The target is the bacterial MEMO1 family protein ENQ53_01560.

Target sequence: MIREPVVSGVFYPSDKKKLLRDLDNFIYLSKSQENAKMIISPHAGYVYSGHVAGATFSCIKVPDSVIILGPNHTGLGRRFAIMSEGEWLTPLGGVKINEELAKVIKNKSKLFEEDYLAHVQEHSIEVQLPFMLYKNPDIKIVPICVMHGHYNMLKELGILIAESIMEFKEDVLIVVSSDMSHYLPQEEAVKRDNMAIDRILNLDALGLLETCTNFNITMCGVYPSVIGIEAAKTLGAKESILVKYATSGDINRDYRKVVGYCGIIVK

Starting nanobody, numbered sequentially along its chain: QVQLVESGGGLVQPGGSLRLSCAASRSVLIYLDVGWYRQAPGKERESVASHFAEGGTEYADSVKGRFTISRDNAKNTVYLQMNSLKPEDTAVYYCTTRAHYGSTDSWGQGTQVTVSS

Structure prediction before any mutation:
């Protein structure tokens, strides 16, 4: 199964040379790179959030195997949709599915359903791929598109992902794709985004979910984040670091209604 | 880049209605915020209506209750239904898209709406 890009030329350049130029500007060589268990990275157009995503990827090693969790924006497909075979195309080349790791994950729970429909039109995972390929051209991914669930279900899926990683016996990075709040004035966006970020920095997945619900924080990747945080905790993560926070207003100077972006590392 | 082509403008009497359409060159509207701006002779270009990718709409105070923005992502088209038109609505109307709020990435060529008796 071949998945074609749907937002090349819109969210990021479709021309390989121009795309590499953008990535060169966003990603810097660091003397110290973390062996992270999980990161959170934004998925807006590169003009707006690429500097946040790039800063985040600059601080970590990207291993050959990546589980990438993204929210379902389209409403198509299954609730926890895994694509267990095939290839995702990018202007930088194809990214193969890690079929062995995907099989391990699917065997842990029937909730992880094989589904291409959830992925075919969903941009949230696609947007992350050029950053990963830039850092490691040999990556293989397990893409999981996430709709919704109650906390206990999401926690269970996180634990099962962690168990799959331990069974796989190779380094695996979990990438969670999410923007933060949407369409609030700058001051309110920063206030609400900091509430959600504080929960993530304390590895408090239940608190993150409750905070987003109670304060109407429109973090699109909140459910993927709950899964990712619980997986990271099960793998022994003890620390999380806010690499960068910014808003769309920092780019276009329109602070009346903004989208928030954060880059977070969990190790 | 996304190219945009507006249509549906014309001459209409006060109190009448028009439906503007905006066709996009690529099947990408589902990922984008979309909007309509207008510019009357001798005036600045102003936002009329927006339809956000993540949900929700926004309207200028002068058109609330009279104008409705919608989109058909399958047909790759944005619409502006304009009811109860007034002479003050006379302007060139522009369709816009953006990958993010607050910045316009693409503009159409515009379509003229004239409201007069």
């Amino acid at each position: 199964m071949i998945r074609e890009p749907v937002v090349s030329g819109v969210f990021y350049p479709s021309d390989k040379k121009k795309l590499l130029r953008d990535l060169d500007n966003f990603i810097y060589l660091s003397k110290s790179q973390e062996n992270a268990k999980m990161i959170i990275s934004p998925h807006a157009g590169y003009v707006y959030s690429g500097h946040v995503a790039g800063a985040t990827f600059s601080c970590i090693k990207v291993p050959d195997s990546v589980i990438i969790l993204g929210p379902n924006h389209t409403g198509l497909g299954r609730r926890f949709a895994i694509m267990s075979e095939g290839e995702w195309l990018t202007p930088l080349g194809g990214v193969k599915i890690n079929e062995e790791l995907a099989k391990v994950i699917k065997n842990k729970s029937k909730l992880f359903e094989e589904d291409y429909l959830a992925h075919v039109q969903e941009h949230s995972i696609e947007v992350q791929l050029p950053f990963m390929l830039y850092k490691n051209p040999d990556i293989k991914i397990v893409p999981i598109c996430v709709m919704h669930g109650h906390y206990n279900m999401l926690k269970e899926l996180g634990i099962l992902i962690a168990e799959s990683i331990m069974e796989f016996k190779e380094d695996v990075l979990i990438v969670v794709s999410s923007d933060m709040s949407h369409y609030l004035p700058q001051e309110e966006a920063v206030k609400r985004d900091n509430m959600a970020i504080d929960r993530i920095l304390n590895l408090d997945a239940l608190g993150l979910l409750e905070t987003c619900t109670n304060f109407n924080i429109t973090m699109c990747g909140v459910y993927p984040s709950v899964i990712g945080i619980e997986a990271a905790k099960t793998l022994g993560a003890k620390e999380s670091i806010l690499v960068k926070y910014a808003t769309s207003g920092d780019i276009n100077r329109d602070y009346r209604k903004v989208v928030g972006y954060c880059g977070i590392i969990v190790k | 880049q996304v190219q945009l082509v507006e249509s549906g403008g014309g001459l209409v009497q006060p109190g009448g209605s028009l439906r503007l359409s905006c066709a996009a060159s690529r099947s990408v509207l589902i990922y984008l915020d979309v909007g309509w701006y207008r510019q009357a002779p001798g005036k600045e270009r102003e936002s009329v209506a927006s339809h956000f990718a993540e949900g929700g709409t926004e309207y200028a105070d002068s058109v609330k209750g009279r104008f409705t923005i919608s989109r058909d992502n399958a047909k790759n088209t944005v619409y502006l239904q304009m009811n109860s038109l007034k002479p003050e609505d006379t302007a060139v109307y522009y369709c816009t898209t953006r990958a993010h709020y607050g910045s316009t990435d693409s503009w159409g060529q515009g379509t003229q709406v004239t409201v007069s008796s």

Every structure and every change in binding described here is a computed prediction, and none has been measured.

The first design makes the change Tyr31Met in the binder's CDR1, and it comes out behind the starting nanobody in the prediction. The tyrosine rests against the target's Val6, Val7, Phe11, Gln121 and His123, and hydrogen-bonds to the backbone of Gln121. Methionine has neither the ring nor the hydroxyl, which may explain the loss, although this complex cannot be modelled reliably. The starting nanobody remains the running best.

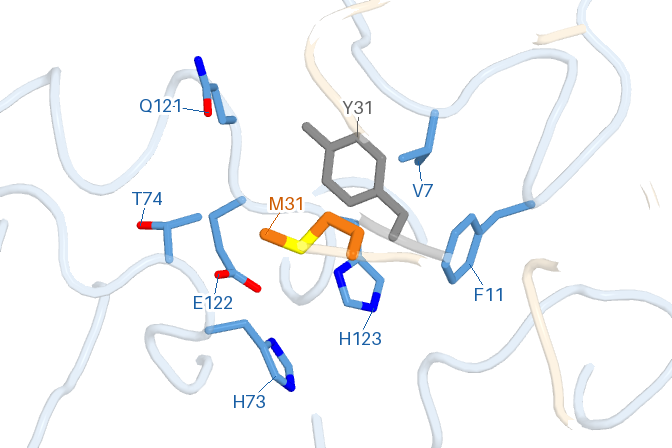
Tyr31Met near the target's Phe11, Gln121 and His123, with the old side chain gray, the new one orange and target residues blue. These views use one predicted model apiece and draw its polar contacts as dashes; the discussion ignores those that don't recur across predictions.

At the same position, Tyr31Glu brings a large predicted loss. Again there is no trustworthy structure to inspect. A charged carboxylate is probably a poor substitute for a ring lying against the target's valines and phenylalanine, so the tyrosine stays.

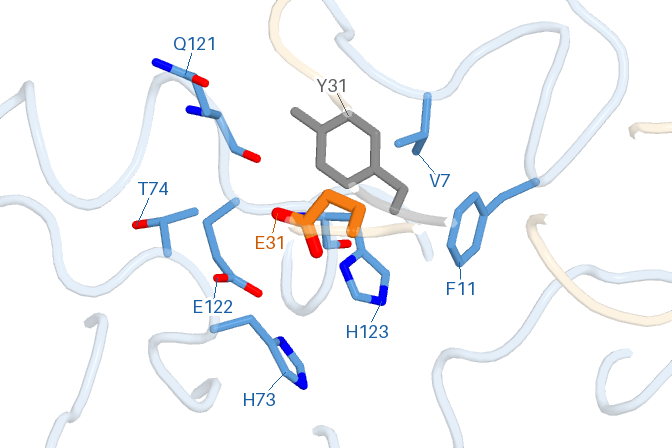
Tyr31Glu with the target's Val7, Phe11, Gln121 and His123.

With Gly102Leu, in CDR3, predicted affinity is essentially unchanged. The glycine only grazes the target's Asn252 and Asp254, and the leucine only grazes Val10 and Tyr48. The added bulk finds no firm partner, and the change is not kept.

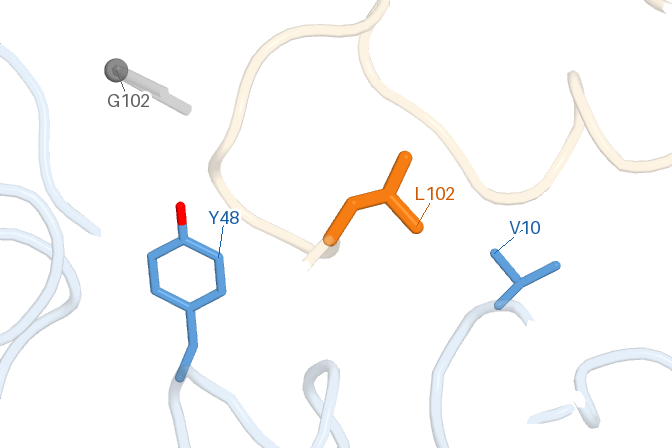
Gly102Leu beside the target's Val10 and Tyr48, with the old binder superimposed on the new pose.

Back in CDR1, we have Ile30Met, and predicted affinity rises. The isoleucine has no lasting contact with the target, while the longer, more flexible methionine just reaches Thr74 and Gln121. Elsewhere, the binder's Tyr101 now packs against the target's Phe11, so part of the benefit may be indirect. This design becomes the running best.

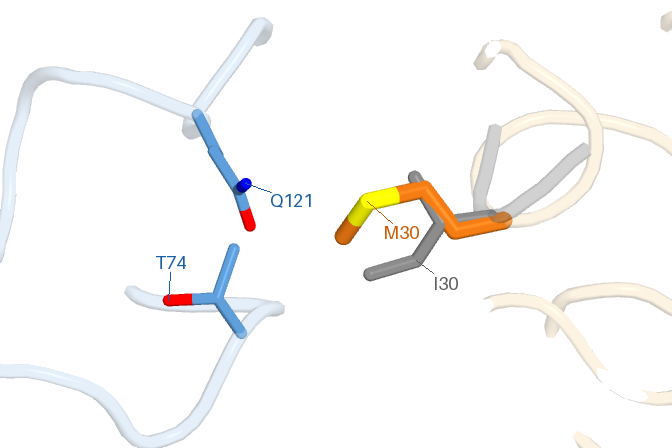
Ile30Met beside the target's Thr74 and Gln121.

The next design combines Glu58Tyr+Ser103Leu, and predicted affinity falls. In CDR2, Glu58 lies against the target's Lys257 and forms a salt bridge with it, whereas the neutral tyrosine holds no stable contact. In CDR3, Ser103 hydrogen-bonds to the backbone of the target's Val10, whereas leucine merely brushes Val47 and Tyr48. Both changes give up polar interactions, so either could be responsible, and neither is kept.

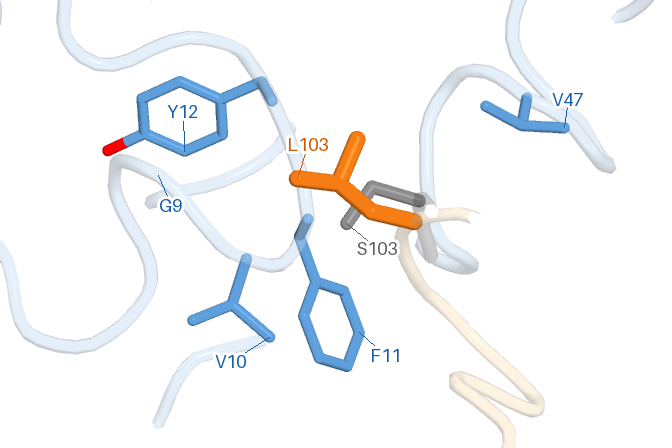
Ser103Leu among the target's Gly9, Val10, Phe11 and Val47.

Arg98Asp reverses a charge in CDR3, and the result is a predicted gain. The arginine makes only glancing contact with the target's Tyr48, Asn252 and Asp254. The shorter aspartate packs against Tyr48 and hydrogen-bonds to it. A carboxylate is a good acceptor for a tyrosine hydroxyl, which plausibly accounts for the gain. Asp98 joins Met30 in the running best.

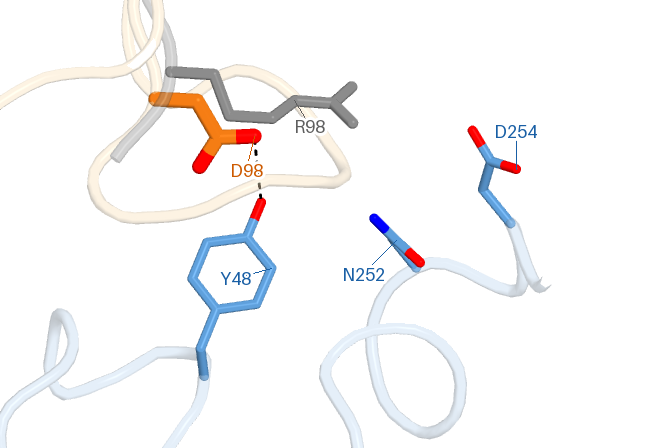
Arg98Asp with the target's Tyr48, Asn252 and Asp254.

Now consider Tyr31Phe, which comes out far behind the running best in the prediction. Only the hydroxyl is removed, the likely donor of the hydrogen bond to the backbone of the target's Gln121. That suggests a ring alone is not enough, though the modelled complex is too uncertain to show what happens. Tyr31 is retained.

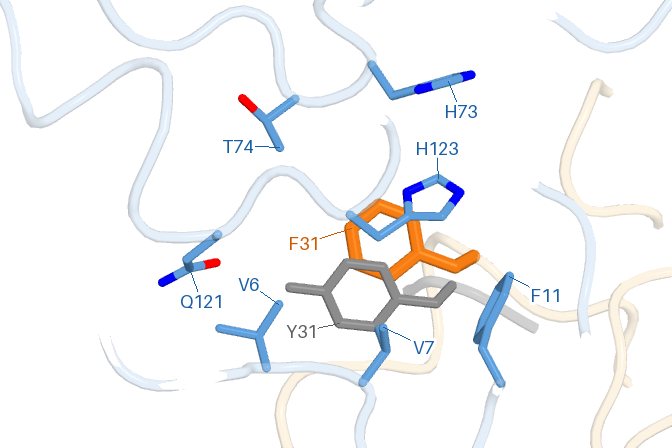
Tyr31Phe with the target's Val6, Val7, Phe11, Gln121 and His123.

With Ala53Arg+Tyr101Trp, predicted affinity increases. In CDR3, Tyr101 packs against the target's Tyr183 and Lys257, and its backbone hydrogen-bonds to Ser248. The larger tryptophan spreads across Phe11, His182, Tyr183 and Val259, hydrogen-bonds to Tyr183, and makes a backbone-to-backbone bond with Gly45. In CDR2, the alanine skims the target's Tyr183, and the arginine extends that light contact to His73, His123 and His182.

Other binder residues respond too: Met30 settles against the target's Gln121, Glu54 hydrogen-bonds to His182, and the Ala99 backbone bonds to Tyr48. The indole looks well suited to this aromatic patch, but we cannot divide the credit between the changes. Both enter the running best.

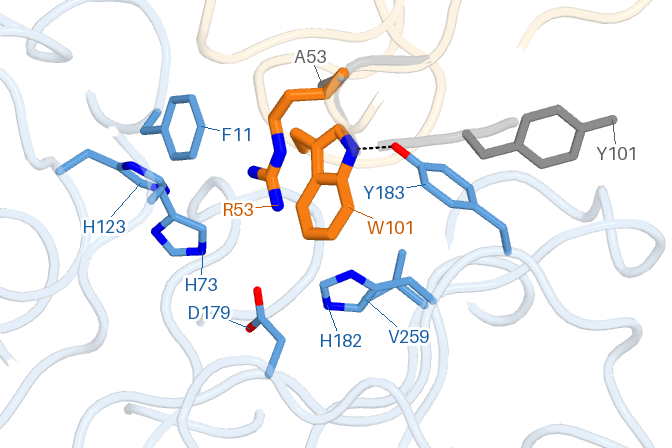
Ala53Arg+Tyr101Trp with the target's Phe11, His73, His182, Tyr183 and Val259, the old binder superimposed on the new pose.

In CDR2, Phe52Tyr+Arg53Tyr is expected to hurt badly. Phe52 packs against the target's Tyr183 and Lys257; its replacement keeps Tyr183 and hydrogen-bonds to Lys257 instead. Tyr53 trades the arginine's loose contacts for packing on the target's His73. Locally that sounds reasonable, but the binder's Glu58 no longer packs against Lys257, and its Trp101 loses Val259. The new contacts may come at the expense of established ones, and the pair is dropped.

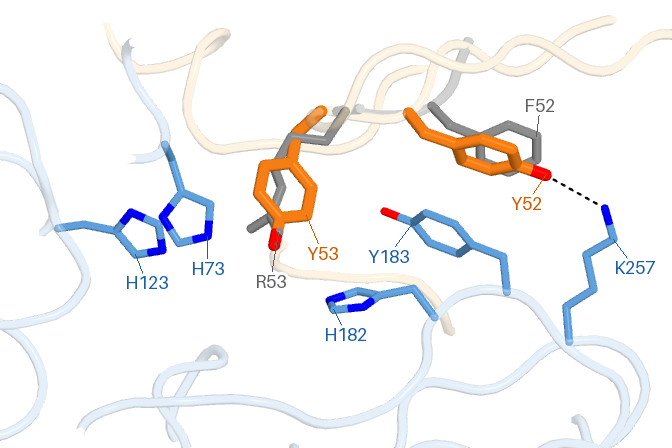
Phe52Tyr+Arg53Tyr with the target's His73, His182, Tyr183 and Lys257.

Under Trp101Ser, predicted affinity decreases sharply. Serine keeps the backbone bond to the target's Gly45 and packs against Ala44, but all of the indole's contacts disappear. The binder's Glu54 and Ala99 also lose their hydrogen bonds, and its His100 comes off the target's Tyr183. This single change suggests that the large ring both fills the site and steadies its neighbours. The tryptophan stays.

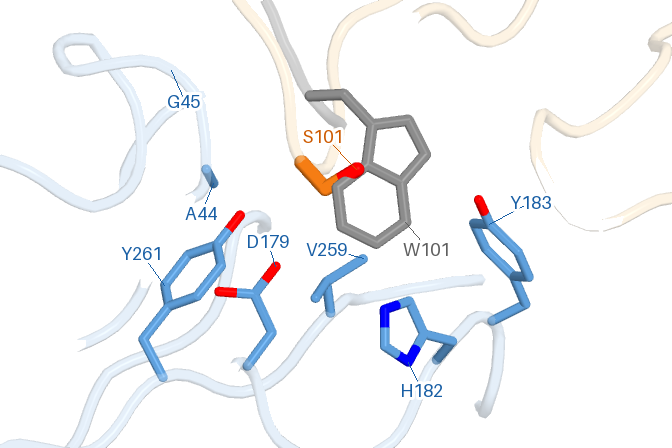
Trp101Ser with the target's Ala44, Gly45, His182, Tyr183 and Val259.

Next comes Tyr31Phe+Thr104Asn, a predicted loss against the running best. This time we can see the phenylalanine: it still sits against the target's Val6, Val7, Phe11 and His123, but has neither the packing nor the hydrogen bond with Gln121. At CDR3 position 104, threonine and asparagine alike only brush the target's Val47. Given the earlier Tyr31Phe result, the missing hydroxyl is the likelier cause. Neither change is carried forward.

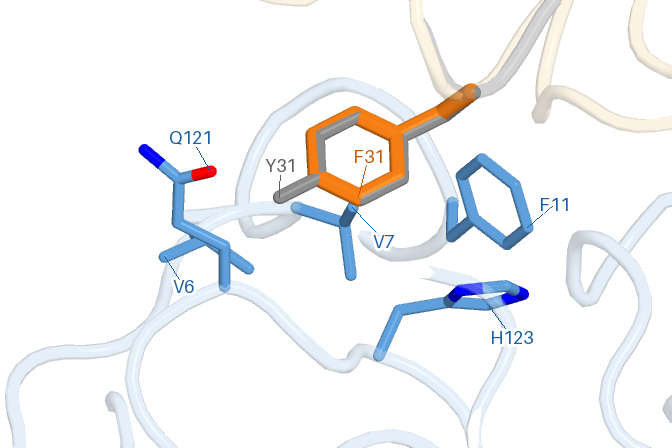
Tyr31Phe with the target's Val6, Val7, Phe11, Gln121 and His123.

For Met30Thr+Arg53Leu, predicted affinity falls steeply. The short threonine loses methionine's hold on the target's Gln121, and leucine retains only a faint contact with Tyr183. The binder's Tyr31 gains a hydrogen bond to Gln121, but its Glu54 loses the bond to His182, and its His100 leaves Tyr183 and Val259. Side-chain reach may matter at either changed position, and the running best stands.

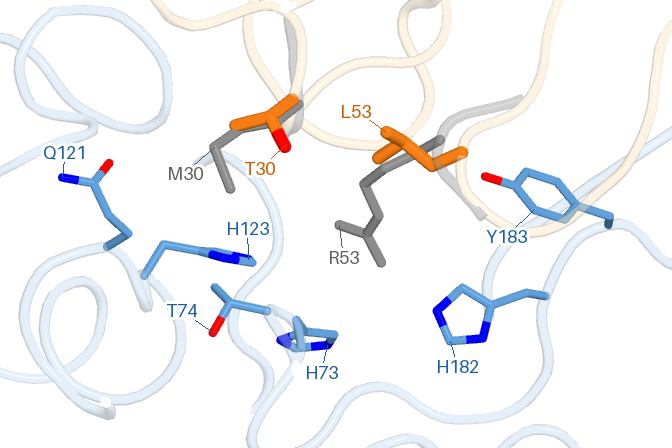
Met30Thr+Arg53Leu with the target's His73, Gln121, His182 and Tyr183.

Glu54Thr+Thr104Val lands well behind in the prediction. In CDR2, Glu54 packs against the target's His182 and Tyr183 and hydrogen-bonds to the histidine; threonine, shorter and uncharged, scarcely reaches Tyr183. Position 104 swaps a marginal contact with the target's Val47 for one with Val10. The binder's His100 also loses Tyr183 and Val259, and its Trp101 loses Phe11. Removing the glutamate is the more obvious suspect, though it is not tested alone. Both changes are discarded.

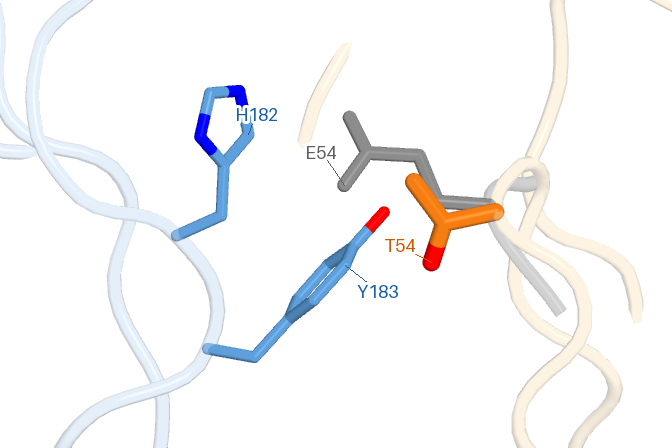
Glu54Thr beside the target's His182 and Tyr183.

Phe52Tyr+Gly102Gln is expected to hurt. Tyr52 keeps the packing on the target's Tyr183 but loses Lys257. Glutamine, like the glycine before it, only skims the target's Val10, Phe11, Gly45 and Tyr48. Once more, the binder's Glu54 loses its bond to His182, and its His100 slips off Tyr183 and Val259. Neither change adds a firm contact, and we cannot tell which disturbs the neighbours. The running best is unchanged.

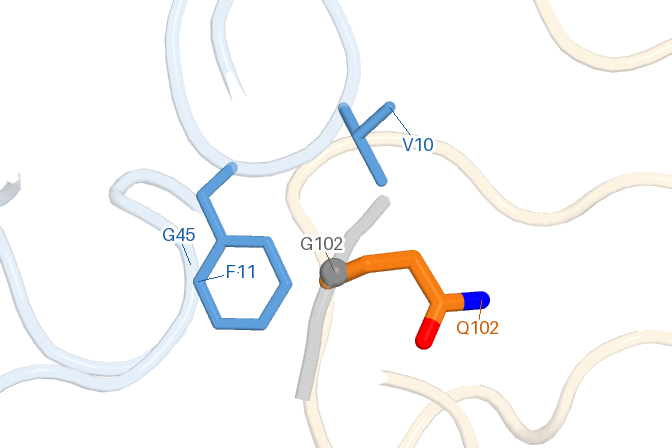
Gly102Gln with the target's Val10, Phe11 and Gly45.

The overall best therefore carries Ile30Met+Ala53Arg+Arg98Asp+Tyr101Trp. It comes out far ahead of the starting nanobody in the prediction, with a confidently modelled interface.

Final sequence: QVQLVESGGGLVQPGGSLRLSCAASRSVLMYLDVGWYRQAPGKERESVASHFREGGTEYADSVKGRFTISRDNAKNTVYLQMNSLKPEDTAVYYCTTDAHWGSTDSWGQGTQVTVSS

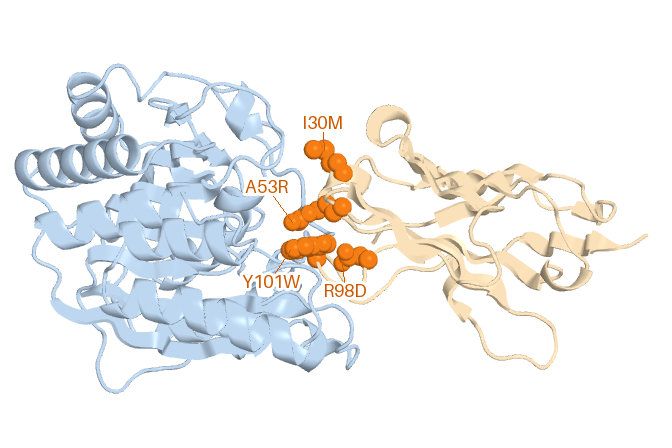
The whole final complex, with the target pale blue, the binder pale orange, and side chains that differ from the start as orange spheres.

So what does this target want from a binder? The predictions favor aromatic side chains that can also hydrogen-bond: tyrosine at binder position 31, between the target's Val6, Val7, Phe11 and Gln121, and tryptophan at 101, across Phe11, His182, Tyr183 and Val259. They favor methionine at 30, reaching the target's Gln121, and aspartate at 98, although its bond to Tyr48 is not evident in the final model.

With less certainty, because these positions change only in pairs, they favor the binder's Phe52 against the target's Tyr183, a long Arg53, Glu54 facing His182, Glu58 paired with Lys257, and a small Ser103 beside the Val10 backbone.

The predictions discourage replacing the binder's Tyr31, even with phenylalanine, or shrinking Trp101, and they offer no reward for bulk at 102. Above all, they favor judging a change by its neighbours too, since the binder's His100 repeatedly loses its packing on the target's Tyr183 and Val259 in designs that fall behind.